The target is a lipocalin-like domain-containing protein from Bacteroidota.

Target sequence: MKKFLLTALIVFASTAGYAQKIDVDKDSGLITVDGRSYAKLIKENAPGQLGINKNFTITNLAGDELLYFVFTQEPERNRMGYETGKILTYYTLNFINSGGTGRRNGTMRAGGAAKLVAKNKLIVDGQIDPAAEKKFLLKYRNR

Starting minibinder sequence: DDELFKEILKNEEGAVKVFKQFGEDLMKAKDDDEYDKVFNKYQTALALILKKPEYYKGIEDVIKEYMEIAKEKGNEELYDDYKSMLEYVEKHQ

Predicted starting complex, target first:
């Protein structure tokens, strides 16, 4: 009983301490995972969006573009086609080399975009991993 | 509530109140997840204000206020976000 409780505590503490440290350098856009260079992020104002909503481009370390995050909004409509007054906000994700597309609901800052890419292990050896992309797009279906 | 934003945003005074509340909620955010929640909460309001250039003069004063607060707090990313908003509204008046 005491040994089981200690084991449960160790597992919880180990899980909490296992979280990857994913950072984005504000000046260079360098994404690091546990201090190791992983990829780069280019942040730009989304056109026609009060200057606060951003598009992101994910590149490998060589600067080859791999993935676009396109800030996307549309009016919500009910089943009768009438606008509800709500604005649906999401990122359209465009995998440049495969042509694969995904959708991630809500908005995020650069740190969120970097975490999405790194946690899903989308980039391996400077390229989008096809198996990781396939798994990712099953979860983040575009429509 | 998005329907509440539509009622409040019928005039410039309402837009100013909403932009102040947006700023207050952003200043309370402690990490990227909390910032993302605030940005998501206000997207309908931001979209409605975007369509109303006649509101831009009133919200410009709020933008400047919160830009200065972000500077005082050393929050460079939020300062840059407000700077981008200021540039947009000044250009499109």
């Amino acid at each position: 009983m005491k040994k089981f409780l200690l084991t449960a505590l160790i597992v919880f503490a180990s899980t909490a301490g296992y979280a990857q440290k994913i950072d984005v350098d504000k000046d260079s856009g360098l994404i690091t995972v546990d201090g190791r260079s992983y990829a780069k992020l280019i942040k730009e104002n989304a056109p026609g969006q009060l200057g606060i909503n951003k598009n992101f481009t994910i590149t490998n370390l060589a600067g080859d573009e791999l993935l676009y995050f396109v800030f996307t909004q549309e009016p919500e409509r009910n089943r009768m086609g009438y606008e509800t007054g709500k604005i649906l906000t999401y990122y359209t994700l465009n995998f440049i080399n495969s042509g694969g597309t995904g959708r991630r609901n809500g908005t995020m800052r650069a740190g969120g975009a970097a975490k999405l890419v790194a946690k899903n292990k989308l980039i391996v050896d400077g390229q989008i991993d096809p198996a990781a992309e396939k798994k990712f797009l099953l979860k983040y279906r575009n429509r | 509530d998005d329907e509440l934003f539509k009622e409040i945003l019928k005039n410039e005074e309402g837009a100013v109140k909403v932009f102040k509340q947006f700023g207050e909620d952003l200043m309370k955010a402690k990490d990227d997840d909390e910032y993302d929640k605030v940005f998501n909460k206000y997207q309908t309001a931001l979209a409605l204000i975007l369509k109303k250039p006649e509101y831009y003069k009133g919200i410009e004063d709020v933008i400047k206020e919160y830009m200065e607060i972000a500077k005082e707090k050393g929050n460079e990313e939020l300062y840059d976000d407000y700077k981008s908003m200021l540039e947009y509204v000044e250009k499109h008046q």

All structures and effects on binding described here come from computation, not experiment.

The first candidate mutates binder Tyr35 to Arg and Leu78 to Ala. Tyr35, in helix 3, packs against target Arg109, which Leu78 in helix 5 only grazes. Against the starting design, the pair likely loses on binding. Neither new residue holds a steady target contact. Replacing an aromatic ring with a positive charge near Arg109 may be unfavorable, although the two mutations are not separated.

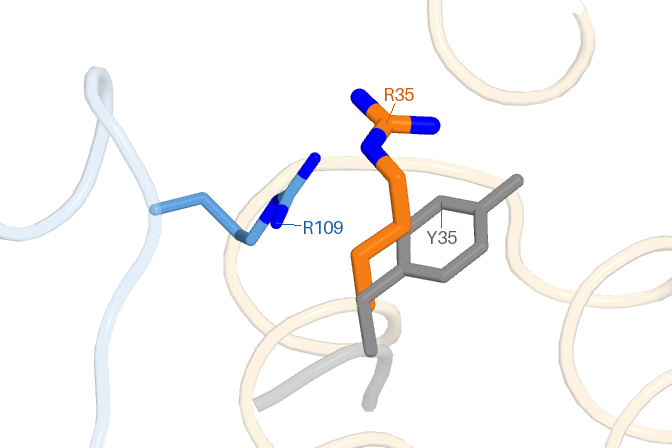
Binder Tyr35 to Arg near target Arg109, with the old side chain in gray, the new one in orange and target residues in blue. Throughout, dashed lines are the polar contacts of just the one model drawn; a bond that most other predictions lack is treated as absent in the text.

The next candidate mutates Met85 to Phe in helix 5, where the methionine rests on target Ile52. The predicted interaction with the target suffers greatly. The ring still meets Ile52, while binder Phe22 loses that residue and binder Gln43 loses target Phe71. The rigid ring may fit poorly among these particular neighbors.

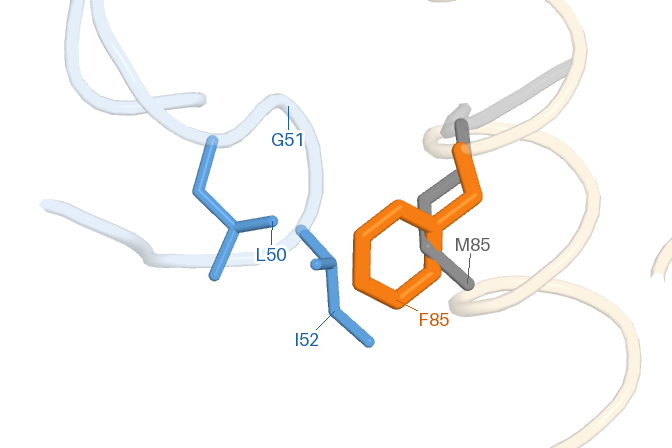
Met85 to Phe, with target Leu50, Gly51 and Ile52.

Leu50 to His is combined with Met85 to Glu. Binder Leu50, in helix 3, lies against target Gln49 and Leu50, and Met85 against target Ile52. As a result of the pair, predicted affinity decreases sharply. His50 adds a hydrogen bond to the target Gly48 backbone, but Glu85 sits against target Leu50 and Ile52. Placing a carboxylate on this hydrophobic patch is a plausible cost.

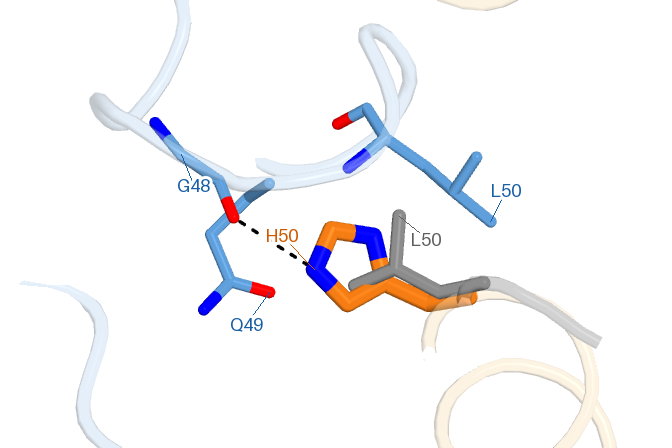
Binder Leu50 to His, with target Gly48, Gln49 and Leu50.

Binder Leu50, which only packs on target Gln49 and Leu50, is next mutated to Lys. This change increases the binder's predicted affinity for the target. Lys50 keeps the packing and forms hydrogen bonds to target Gln49 and Gln73, while binder Ser84 gains hydrogen bonds to target Asn45 and the Gly51 backbone. Lysine probably suits the site because its carbon chain covers the hydrophobic surface while its amine reaches the glutamines. This candidate becomes the working design.

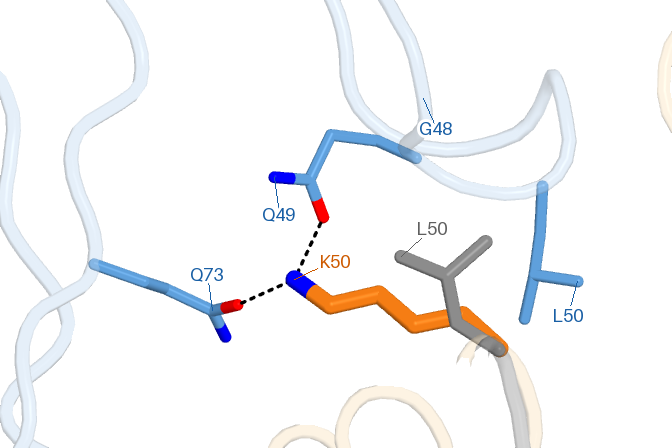
Binder Leu50 to Lys, with target Gly48, Gln49, Leu50 and Gln73.

Asp81 to Val and Tyr88 to Asn both alter helix 5. Asp81 touches target Ile52 and forms a salt bridge with Arg109, while Tyr88 covers target Gly48 and Leu50. Relative to the working design, the pair is likely detrimental to binding. Val81 hardly reaches Arg109, and Asn88 retains only Leu50. Either the missing charge pair or the smaller cover over the loop could be responsible.

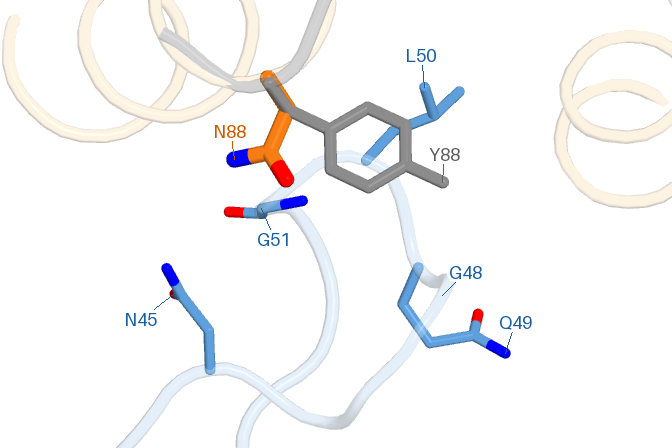
Tyr88 to Asn, with target Asn45 and Gly48 through Gly51.

Another candidate returns Lys50 to Leu and mutates Glu77 to Asp in helix 5. Lys50 hydrogen-bonds to target Gln49 and Gln73, and Glu77 forms a salt bridge with target Arg109. Against the working design, this candidate likely loses on binding by a wide margin. Leu50 packs without hydrogen bonding, and the shorter Asp77 pairs with target Lys26 instead. Undoing the earlier gain probably explains part of the loss.

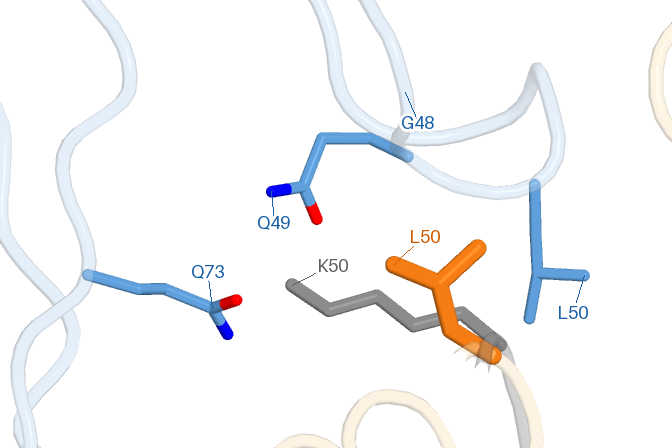
Binder Lys50 to Leu, with target Gly48, Gln49, Leu50 and Gln73.

Gln43 to Asp is tested with Glu76 to Leu. From helix 3, Gln43 hydrogen-bonds to target Asn53 and Gln73 and packs on Phe71, Thr89 and Thr107; Glu76 in helix 5 touches target Lys26. The modelled interaction suffers. Asp43 makes only a hydrogen bond to Thr89, and Leu76 has no lasting contact. Aspartate appears too short to replace the glutamine and lacks its amide donor.

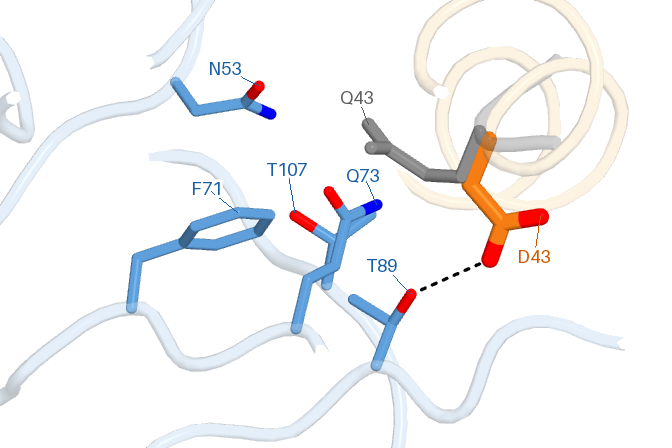
Gln43 to Asp, with target Asn53, Phe71, Gln73, Thr89 and Thr107.

Asp36 to Tyr and Leu46 to Pro both fall in helix 3. Asp36 packs on target Met108 and hydrogen-bonds to the Arg109 backbone, while Leu46 touches target Leu50. With these mutations, predicted affinity drops steeply. The binder cannot be placed reliably, so its contacts are unknown. Proline may disrupt the helix, and tyrosine may be unable to replace the backbone bond.

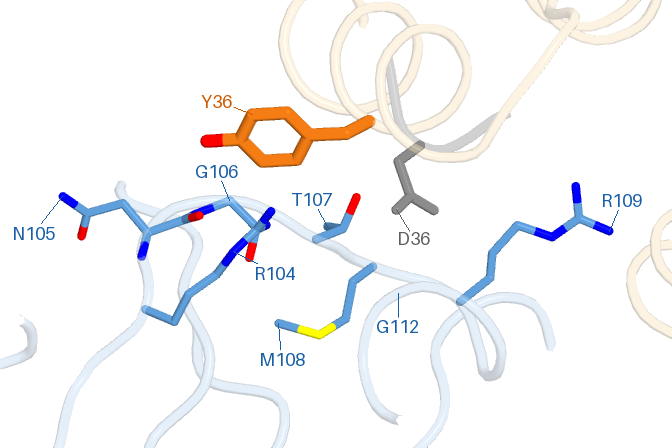
Asp36 to Tyr, with target Arg104 through Arg109 and Gly112.

Asn40, also in helix 3, is mutated to Asp. The asparagine lies against target Gly106 and Thr107 and hydrogen-bonds to the Thr107 backbone. The change leaves predicted affinity essentially unaltered. Asp40 keeps only the packing on Thr107, suggesting that this hydrogen bond is dispensable.

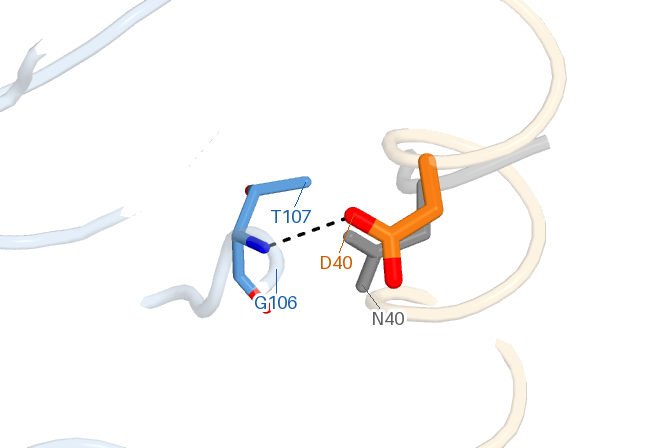
Asn40 to Asp, with target Gly106 and Thr107.

The following candidate mutates Asn40 to Pro and Leu46 to Phe, at the contacts with target Gly106 and Thr107 and with target Leu50, respectively. The combination is likely unfavorable for binding. Pro40 scarcely touches Thr107, whereas Phe46 reaches both Leu50 and Ile52. Because Asp40 is tolerated without the hydrogen bond, helix strain from proline or crowding by the ring is the likelier cause.

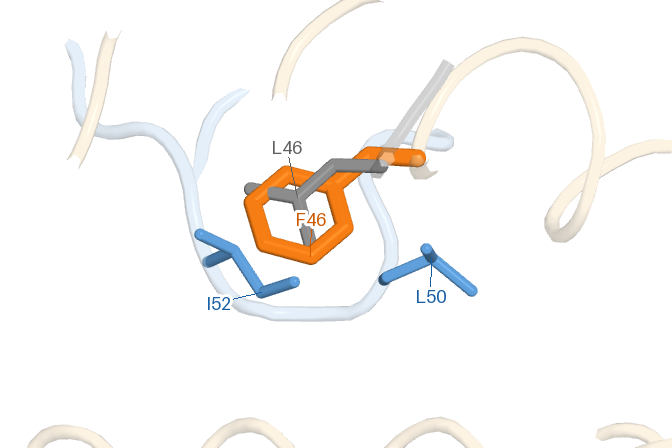
Leu46 to Phe, with target Leu50 and Ile52.

Glu77 to Gln is paired with Tyr88 to Ile. Glu77 forms a salt bridge with target Arg109, and Tyr88 spans target Gly48 and Leu50. Against the working design, the pair likely loses heavily on binding. Neutral Gln77 only brushes Arg109, and Ile88 keeps Leu50 but not Gly48. Helix 5 thus gives up contact at separate sites, and either loss may contribute.

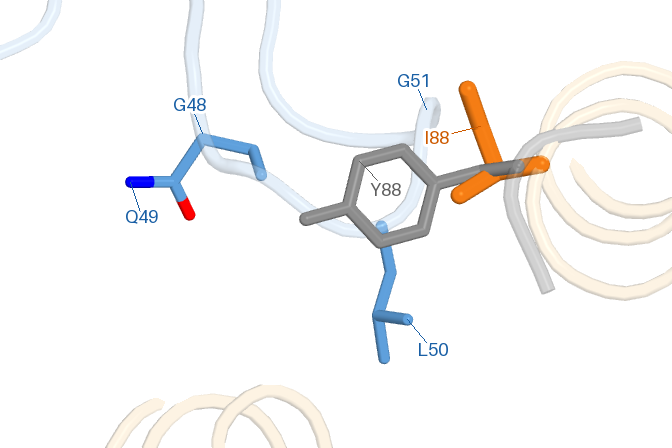
Tyr88 to Ile, with target Gly48 through Gly51.

Tyr35 to Ala and Asp36 to Leu alter adjacent residues that contact target Arg109, through packing and a backbone hydrogen bond, respectively. The computed interaction suffers severely. No dependable binding arrangement emerges, so any explanation is tentative, but neither replacement could hold the target loop in the same way.

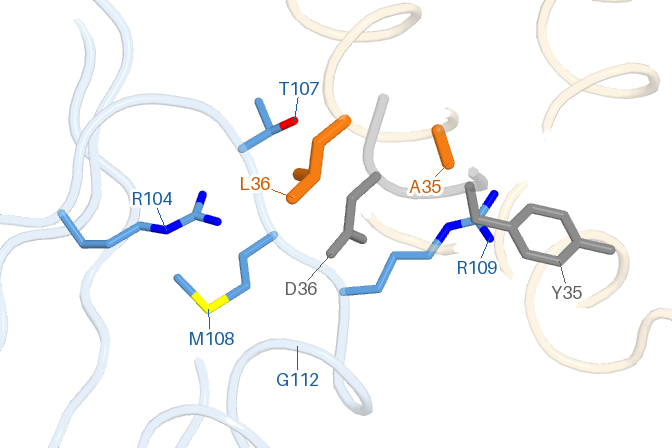
Asp36 to Leu and Tyr35 to Ala, with target Arg104, Thr107, Met108, Arg109 and Gly112.

Tyr88, lying over target Gly48 and Leu50, is next mutated to Trp. Predicted affinity holds. Trp88 covers the same residues, unlike Asn88 and Ile88, which suggests that a broad aromatic face suits this loop and that the hydroxyl is unnecessary. The working design keeps Tyr88.

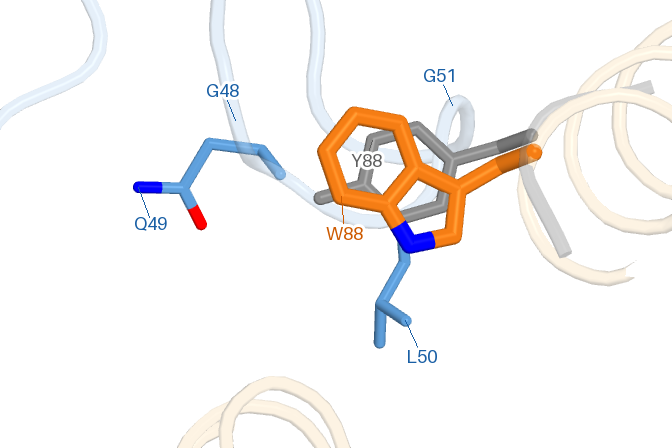
Tyr88 to Trp, with target Gly48 through Gly51.

In helix 1, Asp2 is mutated to Glu. The aspartate makes only glancing contact with target Gly85, Lys86 and Ile87. The change does not appreciably alter the binder's predicted affinity. The longer Glu2 packs on Lys86, but this peripheral contact apparently adds little.

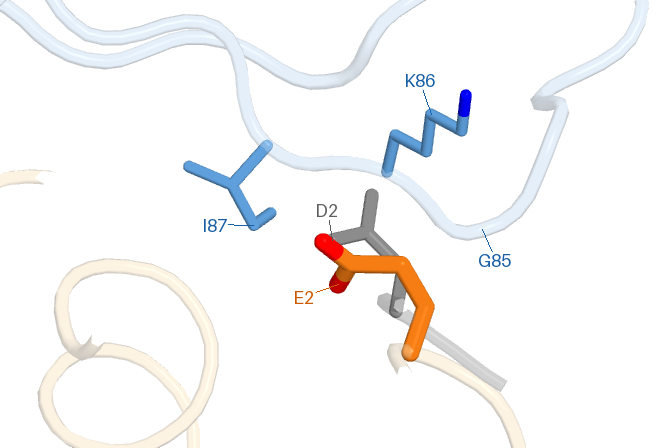
Asp2 to Glu, with target Gly85, Lys86 and Ile87.

Asp36 to Ala isolates the residue that packs on target Met108 and bonds to the Arg109 backbone. Relative to the working design, it is likely detrimental to binding. Ala36 makes only a hydrogen bond from its own backbone to target Thr107, and binder Asn40 loses its bond to that residue. The aspartate probably anchors helix 3 to this loop, consistent with the Tyr36 and Leu36 candidates.

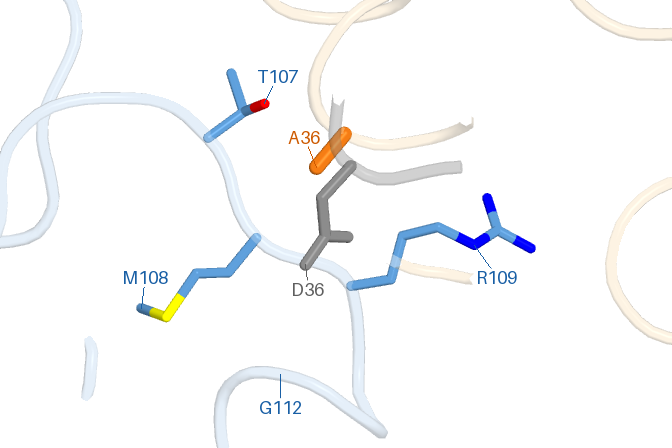
Asp36 to Ala, with target Thr107, Met108, Arg109 and Gly112.

Asp81 to Glu lengthens a side chain that touches target Ile52 and pairs with Arg109. Against the working design, it likely loses on binding. Glu81 forms salt bridges with both target Lys54 and Arg109 but leaves Ile52. The added charge pair does not translate into a gain, perhaps because the shorter aspartate fits more snugly.

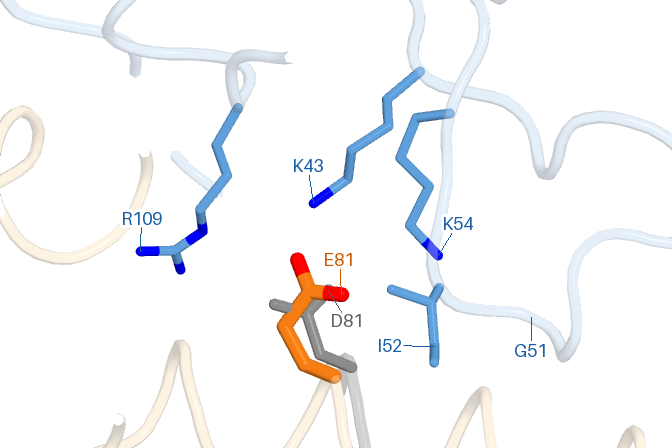
Asp81 to Glu, with target Lys43, Gly51, Ile52, Lys54 and Arg109.

Leu46 to Gln and Ala47 to Met change neighbors in helix 3 that touch target Leu50 and Ile87, respectively. The predicted interaction weakens. Gln46 packs on Leu50 and Ile52 and hydrogen-bonds to target Gln49 and Asn53, and Met47 stays on Ile87. However, binder Lys50 loses its bond to target Gln73. The new polar contacts may not repay that loss or the burial of an amide.

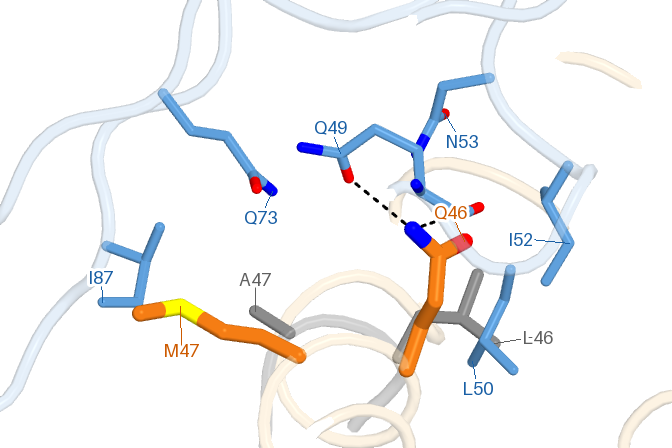
Leu46 to Gln and Ala47 to Met, with target Gln49, Leu50, Ile52, Asn53, Gln73 and Ile87.

Lys6 to His is combined with Glu77 to Tyr. Lys6, in helix 1, hydrogen-bonds to the target Gly85 backbone, and Glu77 pairs with target Arg109. Predicted affinity stays about the same. His6 preserves the bond and adds packing on Gly85, while Tyr77 turns to target Lys26 and bonds to the backbone of Val24 and Lys26. The Arg109 salt bridge therefore seems replaceable when other contacts compensate. Neither mutation is retained.

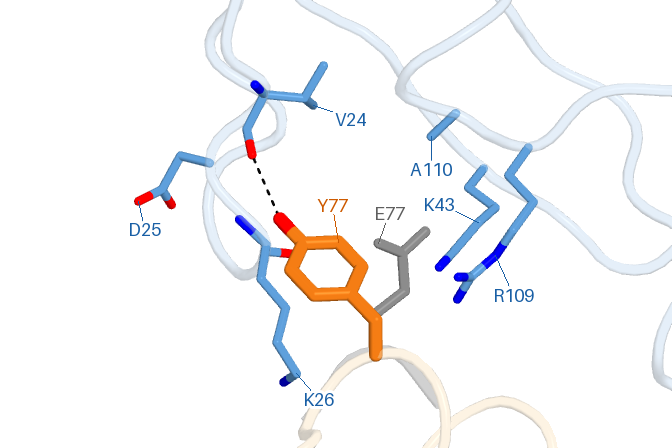
Glu77 to Tyr, with target Val24, Asp25, Lys26, Lys43, Arg109 and Ala110.

Ala47 to Tyr is tested together with Met85 to Phe. Ala47 touches target Ile87, and Met85 touches target Ile52. The pair increases the binder's predicted affinity for the target. Tyr47 packs on Gln73 as well as Ile87, and Phe85 now spans target Leu50 and Ile52. Since Phe85 fares far worse in the starting design, its effect may depend on Tyr47 or Lys50, or Tyr47 may outweigh its cost. Both mutations enter the working design.

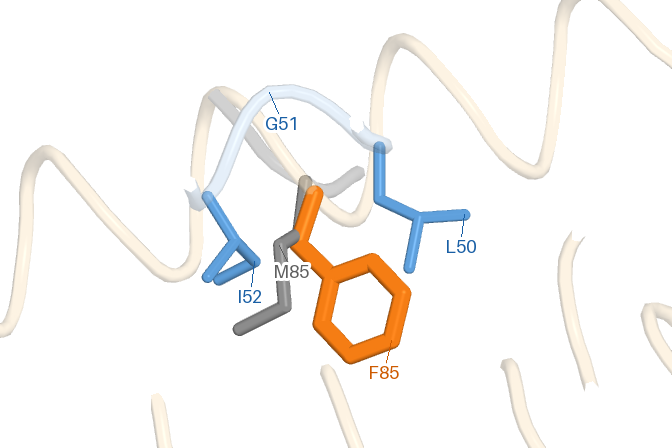
Met85 to Phe, with target Leu50, Gly51 and Ile52.

This candidate is the best overall, carrying Ala47 to Tyr, Leu50 to Lys and Met85 to Phe. It is predicted to bind far better than the starting design, and its interface is modelled with confidence.

Final sequence: DDELFKEILKNEEGAVKVFKQFGEDLMKAKDDDEYDKVFNKYQTALYLIKKKPEYYKGIEDVIKEYMEIAKEKGNEELYDDYKSFLEYVEKHQ

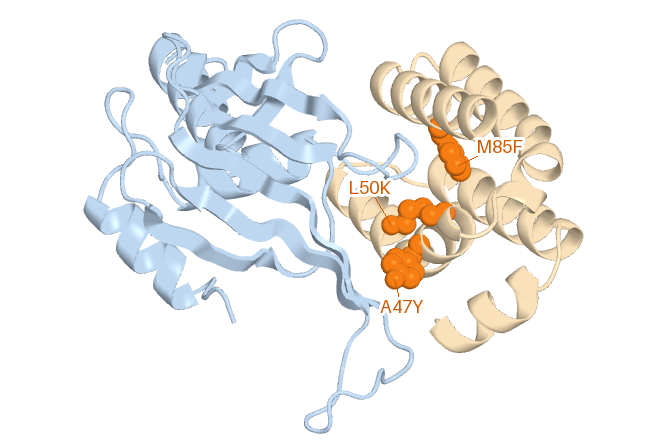
The final complex, with the target in pale blue, the binder in pale orange and side chains that differ from the start as orange spheres.

The predictions favor an interface carried by binder helices 3 and 5. Around target Leu50 and Ile52, they favor hydrophobic cover from binder Phe39, Leu46 and an aromatic residue at position 88. Phe85 is favored only in the company of Tyr47 and Lys50. Along the polar surface formed by target Gln49, Asn53 and Gln73, the preferred binder residues are long hydrogen-bond donors, Gln43 and Lys50, with Tyr47 packing alongside. Near target Arg109, the predictions favor Asp36 against the backbone and Asp81 against the charge, with Glu77 as a useful but replaceable partner. Binder positions 2 and 40 tolerate conservative changes.

The disfavored candidates argue against replacing Asp36, shortening Gln43, lengthening Asp81, placing proline in helix 3 or putting charge on the hydrophobic patch, although several of these are tested only in pairs. Added hydrogen bonds or salt bridges do not by themselves improve predicted binding.